# An antibody Fv against a YcgL domain-containing protein

The starting design is an antibody Fv with its loops set around a short helix of NCTC12872_00483, a YcgL domain-containing protein from Gammaproteobacteria. Every structure and binding effect described here is computed, and none is measured.

Target: MICAIYRSSKKEGMYLYIEKKEDFSSLPEELLNSFGKPQFAMLFNLKGEKQLRIASNDEVLNTIKQQGFYLQVPPLPENLLNSLK

Starting design: VH: EVQLLESGPELVRLGASVKVSCKASGYSFTENVMYWVKQSHGKSLEWIGYILAKYDLISYNQKFKGKATLTVDKSSSTAFMHLNSLTSEDSAVYYCARSTVSIKGGKLSMYWGQGTSVTVSS VL: DIVMTQAAPSVPVTPGESVSISCRSSKSVLGANGYYNLYWFLQRPGQSPQLLIYRVSKRASGVPDRFSGSGSGTAFTLRISKVEAEDVGVYYCMQASNNERTFGGGTKLDVK

Here is the predicted structure of the unmutated complex.
């Protein structure tokens, strides 16, 4: 599977992986509203030689097959924890 | 089976605050969108905001920014809505509701709490 | 802001007959997911709301076939075929586009 990867316009470090470029039909409007306007980043071969750093290629592939998308959230930064004080 | 149990009725004084809880059971709490909705007596529904707990994403109706604060406790599968500086216009029934995040291969499911009556007295 | 209008505050019906409930939006409710994000809810007397229809015409889980939705442009219709006594209540349309969620004023189904 070759997936399309999009950057979030609203949330830095958040990325959306979908099976077909420009097909957001599997996403609820609530998620897309929070994600903002998707900004295309690249195509990526989940069955190719290159590996993602943030999760296994198989985890992402299986998630897309099950729910129609994979959403990469940024790691919980220490900044967010400090700002909750 | 999926259930949402809201905290009981509240009678509160003008200018006070109230915190309504919504406990989810029967399914993964983080795999859903959690909504809060207001219904004033004899009137239509107003959405307040929603949380996608899995992703730590929150959105508010602009009308309720500064009035309502939405939080979740993932360990207890409980959503909370805090209303501050209560006025008589805040007297209403408040619902929590949940829907699935993904509808691939299925139909959207949505479940509602029983409602929490908040009455603000002068 | 998108205004949702249900012109009829009440619609009388006889059990076994079909009825249609109308809803109009002031603007397009086309969402970023490529769908018209138009919903229908039923609130039975003394009960919480229940989702019936999403994305104009898709029935929510557990909703009987007698409920159907349709729409074109900014005009949307909920149709209830062979109305049953349990269908009594207030029907609300709602739109969810552009980070807005607004409900119509409701239409009471008055079963005679």
């Amino acid at each position: 599977m070759i997936c399309a990867i999009y950057r979030s316009s609203k949330k830095e470090g958040m990325y959306l992986y979908i099976e077909k470029k420009e097909d957001f039909s599997s996403l609820p409007e609530e998620l897309l509203n929070s994600f903002g306007k998707p900004q295309f980043a690249m195509l990526f071969n989940l069955k190719g030689e290159k590996q993602l750093r943030i999760a296994s290629n198989d985890e992402v592939l299986n998630t897309i097959k099950q729910q129609g998308f994979y959403l990469q959230v940024p790691p919980l930064p220490e900044n967010l924890l400090n700002s909750l004080k | 089976e999926v259930q949402l149990l809201e905290s009981g009725p509240e009678l509160v004084r003008l200018g006070a605050s109230v915190k309504v809880s919504c406990k989810a059971s029967g399914y993964s709490f983080t795999e859903n969108v959690m909504y809060w909705v207001k219904q004033s007596h004899g009137k239509s529904l107003e959405w307040i905001g929603y949380i996608l707990a899995k992703y730590d994403l929150i959105s508010y109706n602009q009308k309720f920014k500064g009035k309502a604060t939405l939080t979740v406790d993932k360990s207890s599968s409980t959503a909370f809505m805090h209303l501050n500086s209560l006025t008589s216009e805040d007297s209403a029934v408040y619902y929590c509701a949940r829907s699935t995040v993904s509808i691939k291969g299925g139909k959207l499911s949505m479940y509602w709490g029983q409602g929490t009556s908040v009455t603000v007295s002068s | 802001d998108i205004v949702m209008t249900q012109a009829a505050p009440s619609v009388p019906v006889t059990p076994g007959e079909s009825v249609s409930i109308s809803c109009r939006s002031s603007k397009s409710v086309l969402g970023a997911n490529g769908y018209y994000n138009l919903y229908w809810f039923l609130q039975r007397p003394g009960q919480s709301p229940q989702l019936l229809i999403y994305r104009v015409s898709k029935r929510a889980s557990g909703v009987p076939d007698r409920f159907s939705g349709s729409g074109s442009g900014t005009a949307f219709t909920l149709r209830i075929s062979k109305v049953e006594a349990e269908d009594v209540g207030v029907y609300y349309c709602m739109q969810a586009s552009n980070n807005e969620r607004t409900f119509g004023g409701g239409t009471k189904l008055d079963v005679k």

Numbering runs sequentially along each chain. The helix spans target Glu29 to Ser34. Heavy-chain Tyr35 hydrogen-bonds to its Glu30, which also forms a salt bridge with light-chain Arg101, while light-chain Asn37 hydrogen-bonds to its Glu29. CDR-H2 lies over target Met14, Leu31, Leu71 and Val73, and CDR-H3 reaches target Ile64 to Gly68. The start serves as the running best until a variant outranks it.

## The helix and its flanks

Step 1 pairs heavy-chain I103L with light-chain N33S, and the variant ranks higher than the start for predicted binding. Ile103 has no stable contact, whereas Leu103 rests against target Ser26 and makes a backbone-to-backbone hydrogen bond with it. Ser33 gives up the asparagine's bond to the target Leu27 backbone but adds one to Glu29. Either swap could be responsible, and both are carried forward.

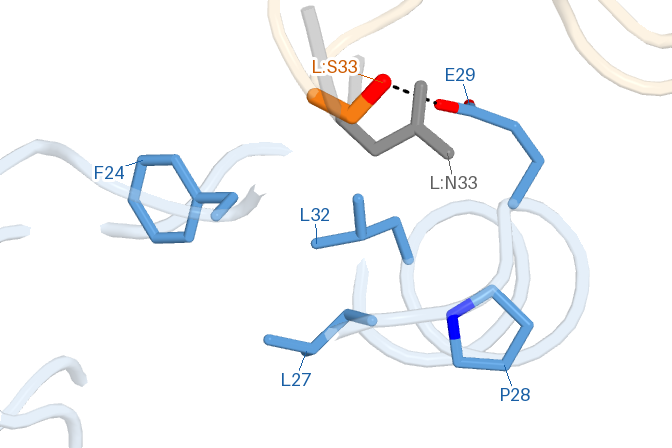
Light-chain N33S near target Leu27 and Glu29, with the old side chain gray, the new one orange and target residues blue. The close-ups each come from a single predicted structure, whose polar contacts are dashed; the text counts only contacts that most of the models share.

In step 2, heavy-chain L57I with light-chain R101H has a roughly neutral influence on modelled binding. Ile57 meets target Ser34 just as leucine does. His101 replaces the salt bridge to target Glu30 with a hydrogen bond, which suggests that a full positive charge is dispensable here. The running best is unchanged.

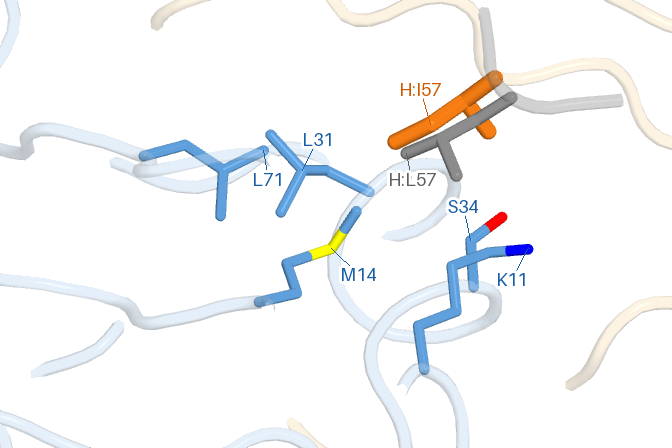
Heavy-chain L57I beside target Met14, Leu31 and Ser34.

Step 3 combines heavy-chain Y55F and S102Q, and is expected to bind less tightly than the running best. Phe55 keeps target Leu71 and finds Phe69, but leaves Leu31 and Val73. Ser102 hydrogen-bonds to the target Gln67 backbone, whereas the longer Gln102 only grazes Ser26 and Pro28. Neighbouring Leu103 also loses its hold on target Ser26. Either swap could be the costly one, and neither is kept.

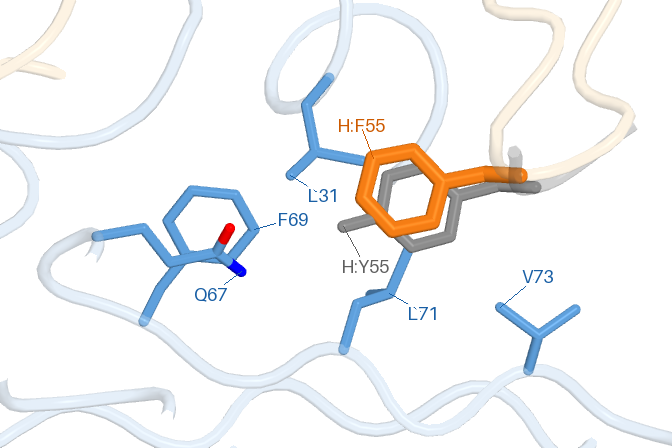
Heavy-chain Y55F among target Leu31, Phe69, Leu71 and Val73.

Step 4, heavy-chain L52F alone, ranks below the running best for predicted binding. Leucine lies against both target Glu30 and Leu31, while phenylalanine touches only Leu31, and light-chain Arg101 stops packing against Glu30. A rigid ring may be too bulky this close to the helix, so Leu52 stays.

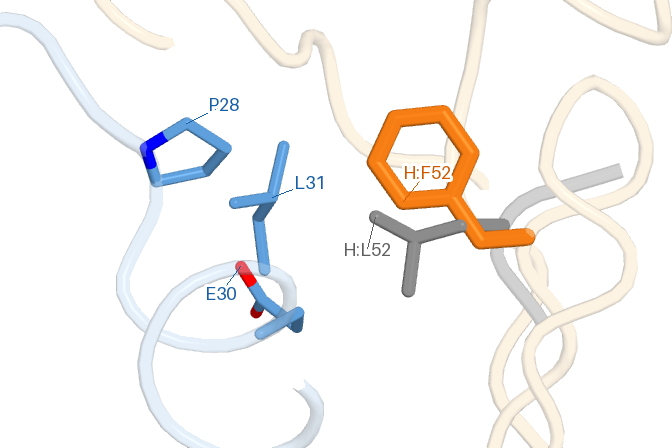
Heavy-chain L52F next to target Glu30 and Leu31.

## CDR-H3 and the surroundings of Glu30

In step 5, heavy-chain V101L favors binding in the model. The local contacts do not explain it, since valine and leucine both merely brush target Ser26, Pro28, Gln67 and Phe69. Elsewhere, heavy-chain Lys54 gains a hydrogen bond to target Gln67 and light-chain Arg55 a salt bridge to Glu29, while some CDR-H2 packing goes. The longer side chain may seat the loops a little differently. Leu101 joins the running best.

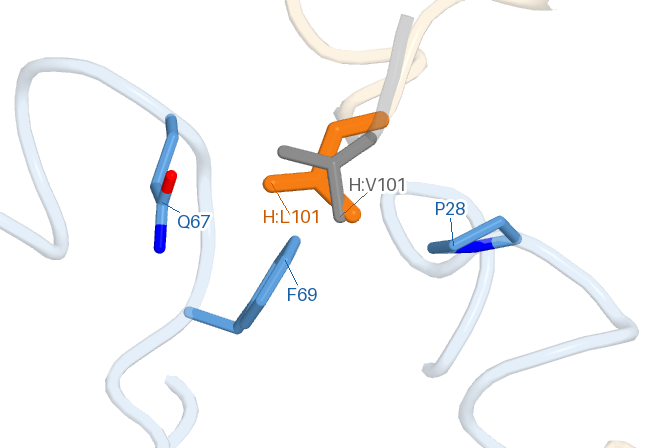
Heavy-chain V101L near target Pro28, Gln67 and Phe69.

Step 6, heavy-chain Y50H with light-chain S33I, should bind more tightly, by prediction. His50 stays against target Glu30 without the tyrosine's bond to its backbone, and heavy-chain Ser99 gains a hydrogen bond to that glutamate. Ser33, in the current model, rests only on target Phe24, whereas Ile33 also reaches Leu32 and Pro38. A branched hydrocarbon suits that nonpolar patch, though the credit cannot be divided between the swaps. Both are carried forward.

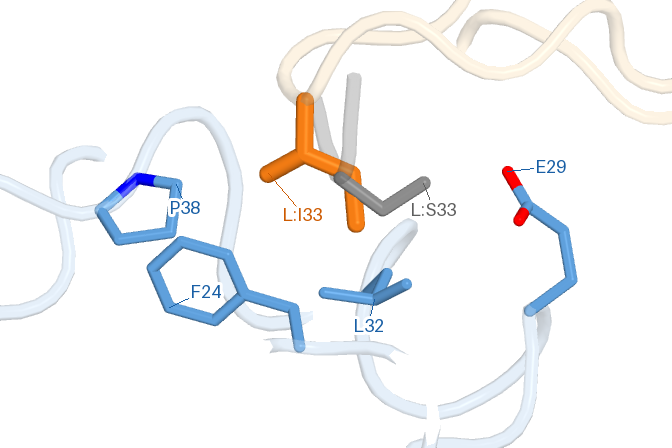
Light-chain S33I against target Phe24, Leu32 and Pro38.

Step 7 brings heavy-chain S99Y and K104R, and ranks far below the running best for predicted binding. Tyr99 still hydrogen-bonds to target Glu30 and now presses against it. Lys104 lies along target Lys65 to Gly68, while Arg104 bonds to the Lys65 backbone but packs only on Gln67 and Gly68. The bond from heavy-chain Lys54 to target Gln67 also goes. The extra bulk may strain CDR-H3, but the contacts hardly account for so large a drop. Both swaps are discarded.

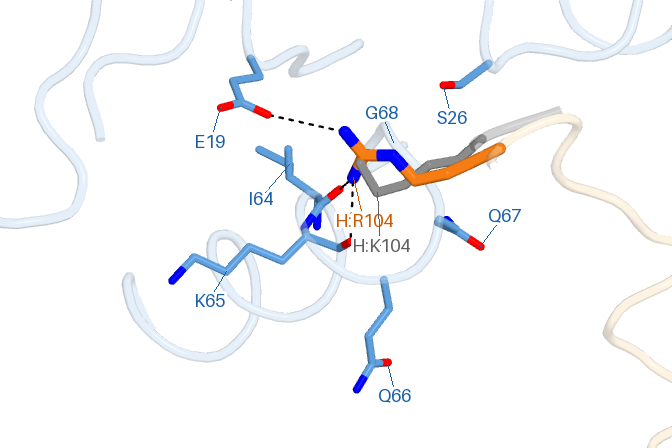
Heavy-chain K104R alongside target Ile64 to Gly68.

In step 8, light-chain A96D is predicted to disfavor binding. Aspartate keeps the alanine's backbone bond to target Asn33 and adds another hydrogen bond to it, but places a negative charge close to target Glu30. Repulsion probably outweighs the new bond, even with light-chain Arg101 now forming a salt bridge to that glutamate. Ala96 stays.

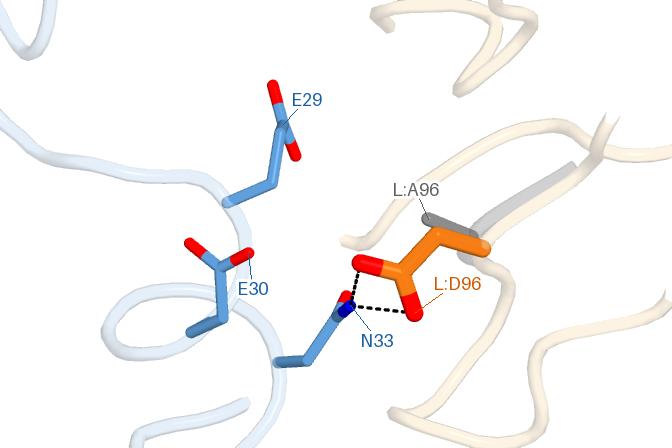
Light-chain A96D near target Glu29, Glu30 and Asn33.

## CDR-L1 and the loop around Ser26

Step 9, heavy-chain S109N with light-chain A32P, is expected to bind about as well as the running best. Heavy-chain position 109 has no lasting contact with either side chain, and Pro32 simply trades the alanine's contact with target Lys37 for one with Gly36. The bond from heavy-chain Ser99 to target Glu30 disappears at no evident cost. Neither swap is adopted.

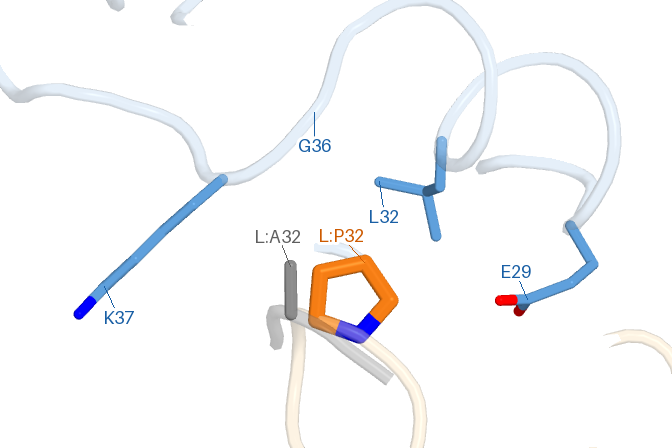
Light-chain A32P beside target Gly36 and Lys37.

Step 10, heavy-chain L52I with light-chain Y35F, ranks about level with the running best for predicted binding. Ile52 adds target Glu30 to the leucine's contact with Leu31. Phe35 settles against target Phe24, Ser25 and Leu32, where tyrosine only skims the first two. The added packing brings no clear gain, and the running best stands.

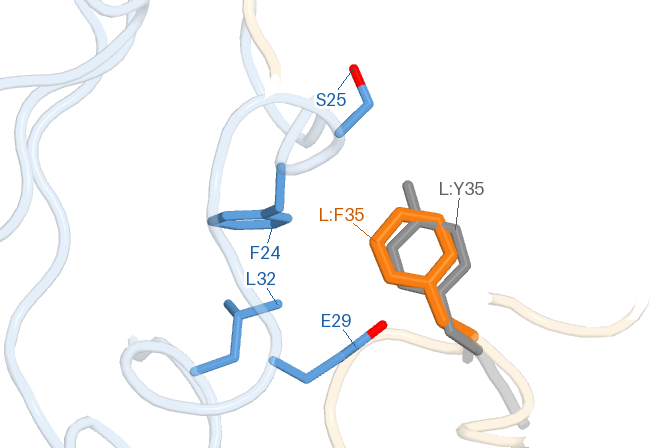
Light-chain Y35F near target Phe24, Ser25 and Leu32.

In step 11, heavy-chain L52I with heavy-chain L103N disfavors binding in the model. Ile52 behaves as before. Asn103 keeps the leucine's contacts with target Ser26 and adds a bond to the Leu27 backbone, but heavy-chain Lys54 lets go of target Gln67 and Lys104 leaves Gly68. Since Ile52 appears tolerated in the previous step, suspicion falls on the polar Asn103, although it is never tried alone. The pair is dropped.

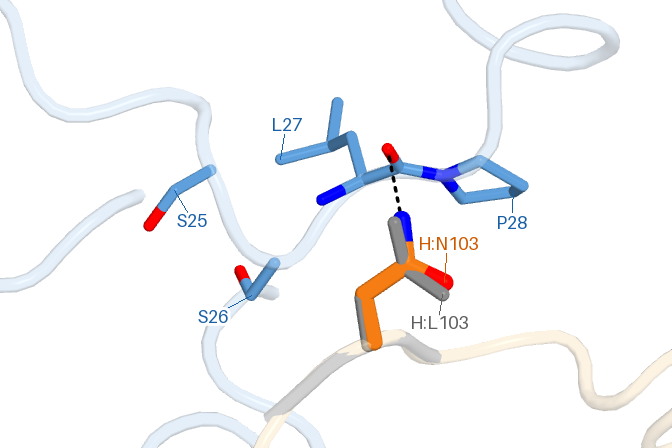
Heavy-chain L103N along target Ser25 to Pro28.

## The rim of the interface

Step 12, heavy-chain L57W, is predicted to bind less tightly than the running best. Tryptophan keeps the leucine's contacts with target Lys11 and Met14 and spreads onto Leu31, Ser34 and Leu71. However, heavy-chain Lys54 and Tyr55 both lose their hydrogen bonds to target Gln67. The large ring may shift CDR-H2 in a way that the similarly sized isoleucine did not. Leu57 stays.

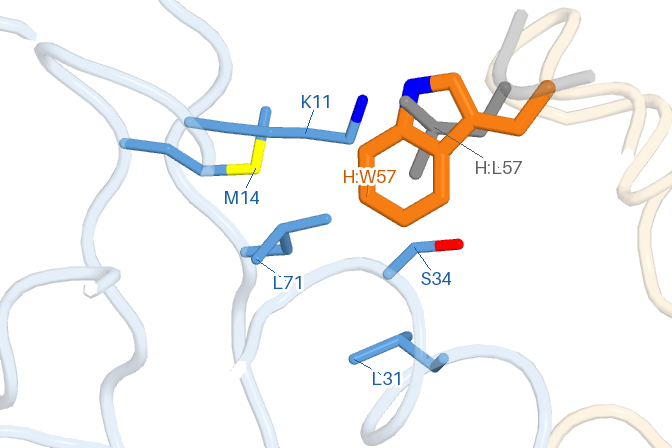
Heavy-chain L57W among target Lys11, Met14, Leu31, Ser34 and Leu71.

Step 13, light-chain N98S, ranks about equally with the running best for predicted binding. Asparagine makes only glancing contact with target Lys10 and Asn33. Serine bonds to Asn33 through its own backbone, but neighbouring light-chain Asn99 stops packing there. It looks like an even trade, and the swap is not kept.

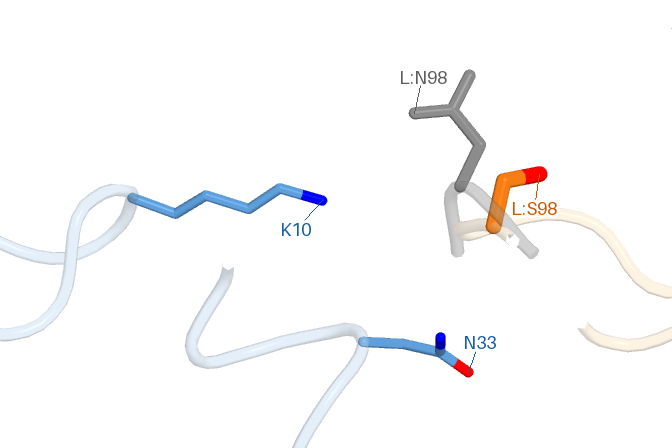
Light-chain N98S near target Lys10 and Asn33.

In step 14, heavy-chain E31N has an essentially neutral influence on modelled binding. The glutamate scarcely reaches target Gln67, and asparagine makes no steady contact at all. This position seems too peripheral for its charge to matter, and Glu31 remains.

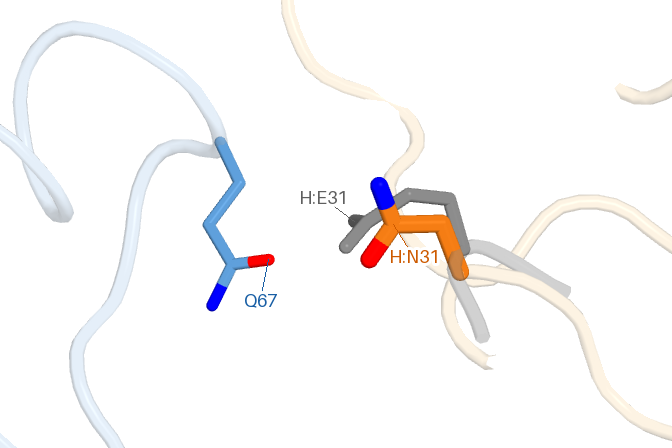
Heavy-chain E31N near target Gln67.

## The light-chain side of the helix

Step 15 combines light-chain Y39F and A96D, and is expected to bind far less tightly than the running best. Asp96 again bonds to target Asn33 while sitting near the like-charged Glu30. Both rings at position 39 only brush target Glu29. The drop exceeds that of A96D alone, so the tyrosine hydroxyl may matter in this setting, though its direct contacts do not show why. Neither swap is kept.

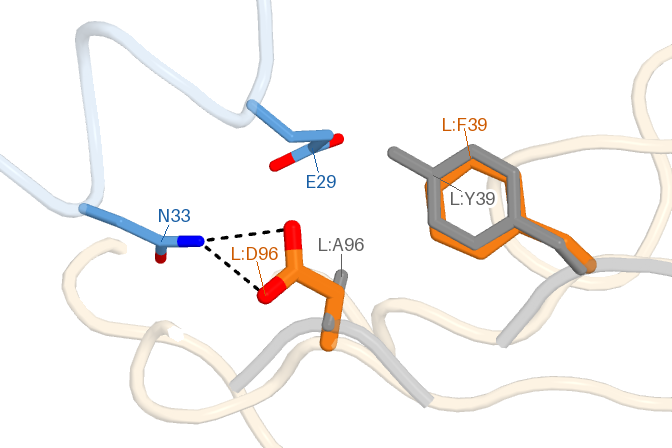
Light-chain A96D and Y39F near target Glu29 and Asn33.

Step 16, heavy-chain S99T with light-chain Y35H, ranks about the same as the running best for predicted binding. Thr99 loses the serine's bond to target Glu30, and His35 gives up the tyrosine's faint contact with target Phe24 and Ser25. Both contacts appear expendable, and the running best is unchanged.

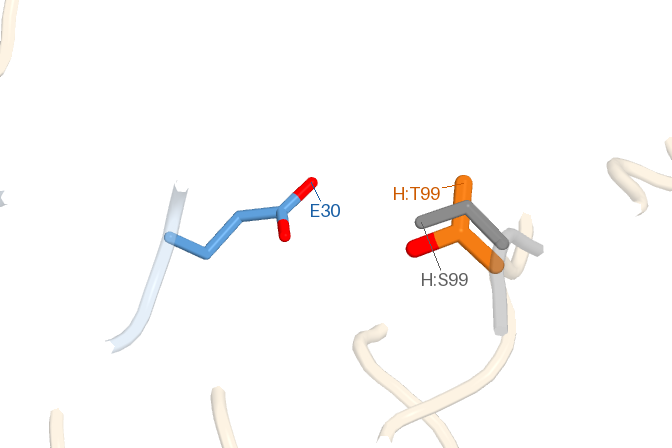
Heavy-chain S99T beside target Glu30.

In step 17, light-chain I33P with light-chain A96S is predicted to disfavor binding. Pro33 keeps target Phe24 and Leu32 but no longer reaches Pro38, while Ser96 preserves the alanine's backbone bond to target Asn33. Poorer coverage of the nonpolar patch is a plausible cause, though the serine may contribute. Both swaps are dropped.

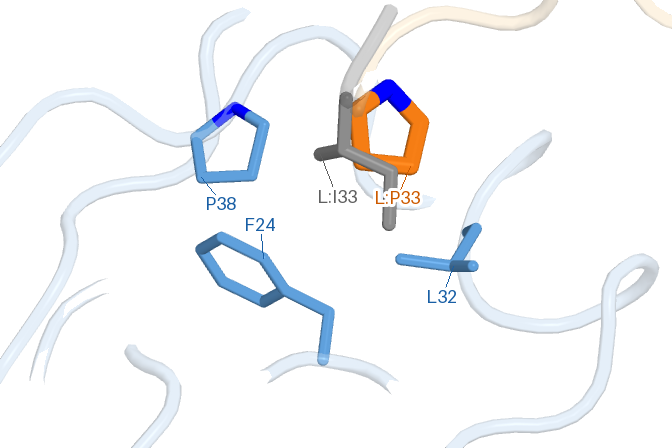
Light-chain I33P against target Phe24, Leu32 and Pro38.

## What this target wants

The overall best is the design from step 6, carrying heavy-chain Y50H, V101L and I103L and light-chain N33I. It ranks far above the start for predicted binding, and its interface is modelled with confidence.

Final design: VH: EVQLLESGPELVRLGASVKVSCKASGYSFTENVMYWVKQSHGKSLEWIGHILAKYDLISYNQKFKGKATLTVDKSSSTAFMHLNSLTSEDSAVYYCARSTLSLKGGKLSMYWGQGTSVTVSS VL: DIVMTQAAPSVPVTPGESVSISCRSSKSVLGAIGYYNLYWFLQRPGQSPQLLIYRVSKRASGVPDRFSGSGSGTAFTLRISKVEAEDVGVYYCMQASNNERTFGGGTKLDVK

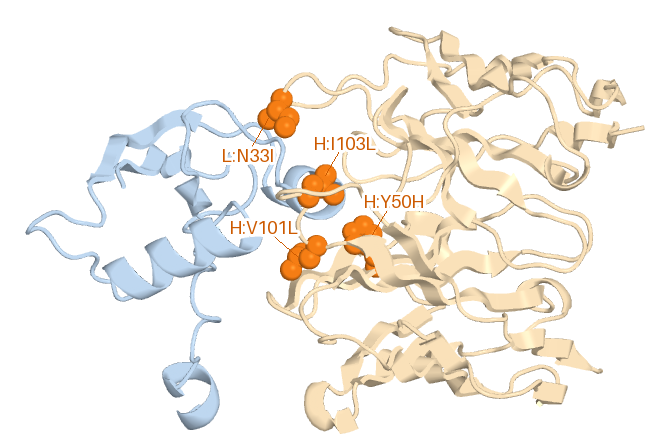
The whole final complex, with the target pale blue, the binder pale orange and side chains that differ from the start as orange spheres.

The predictions favor hydrogen-bond donors facing the acidic helix, with heavy-chain Tyr35 on target Glu30 and light-chain Asn37 on Glu29, though neither is varied here. A salt bridge to Glu30 seems optional, and it turns up in several lower-ranked variants.

Around that centre, they favor medium-sized aliphatic side chains: isoleucine at light-chain 33 for target Phe24, Leu32 and Pro38, and leucine at heavy-chain 52, 57, 101 and 103. Of the retained swaps, only V101L is shown to help by itself. They also favor keeping heavy-chain Lys54, Tyr55 and Ser102 as hydrogen-bond partners for target Gln67, with Lys104 lying alongside. Every variant that loses the Lys54 bond ranks lower.

The predictions argue against an acid at light-chain 96, aromatic rings at heavy-chain 52 or 57, and enlarging heavy-chain 99 and 104 together. Heavy-chain 31 and 109 and light-chain 32, 35 and 98 appear tolerant of the swaps tried. Extra contacts at a swapped residue are a poor guide unless the neighbouring loops keep theirs.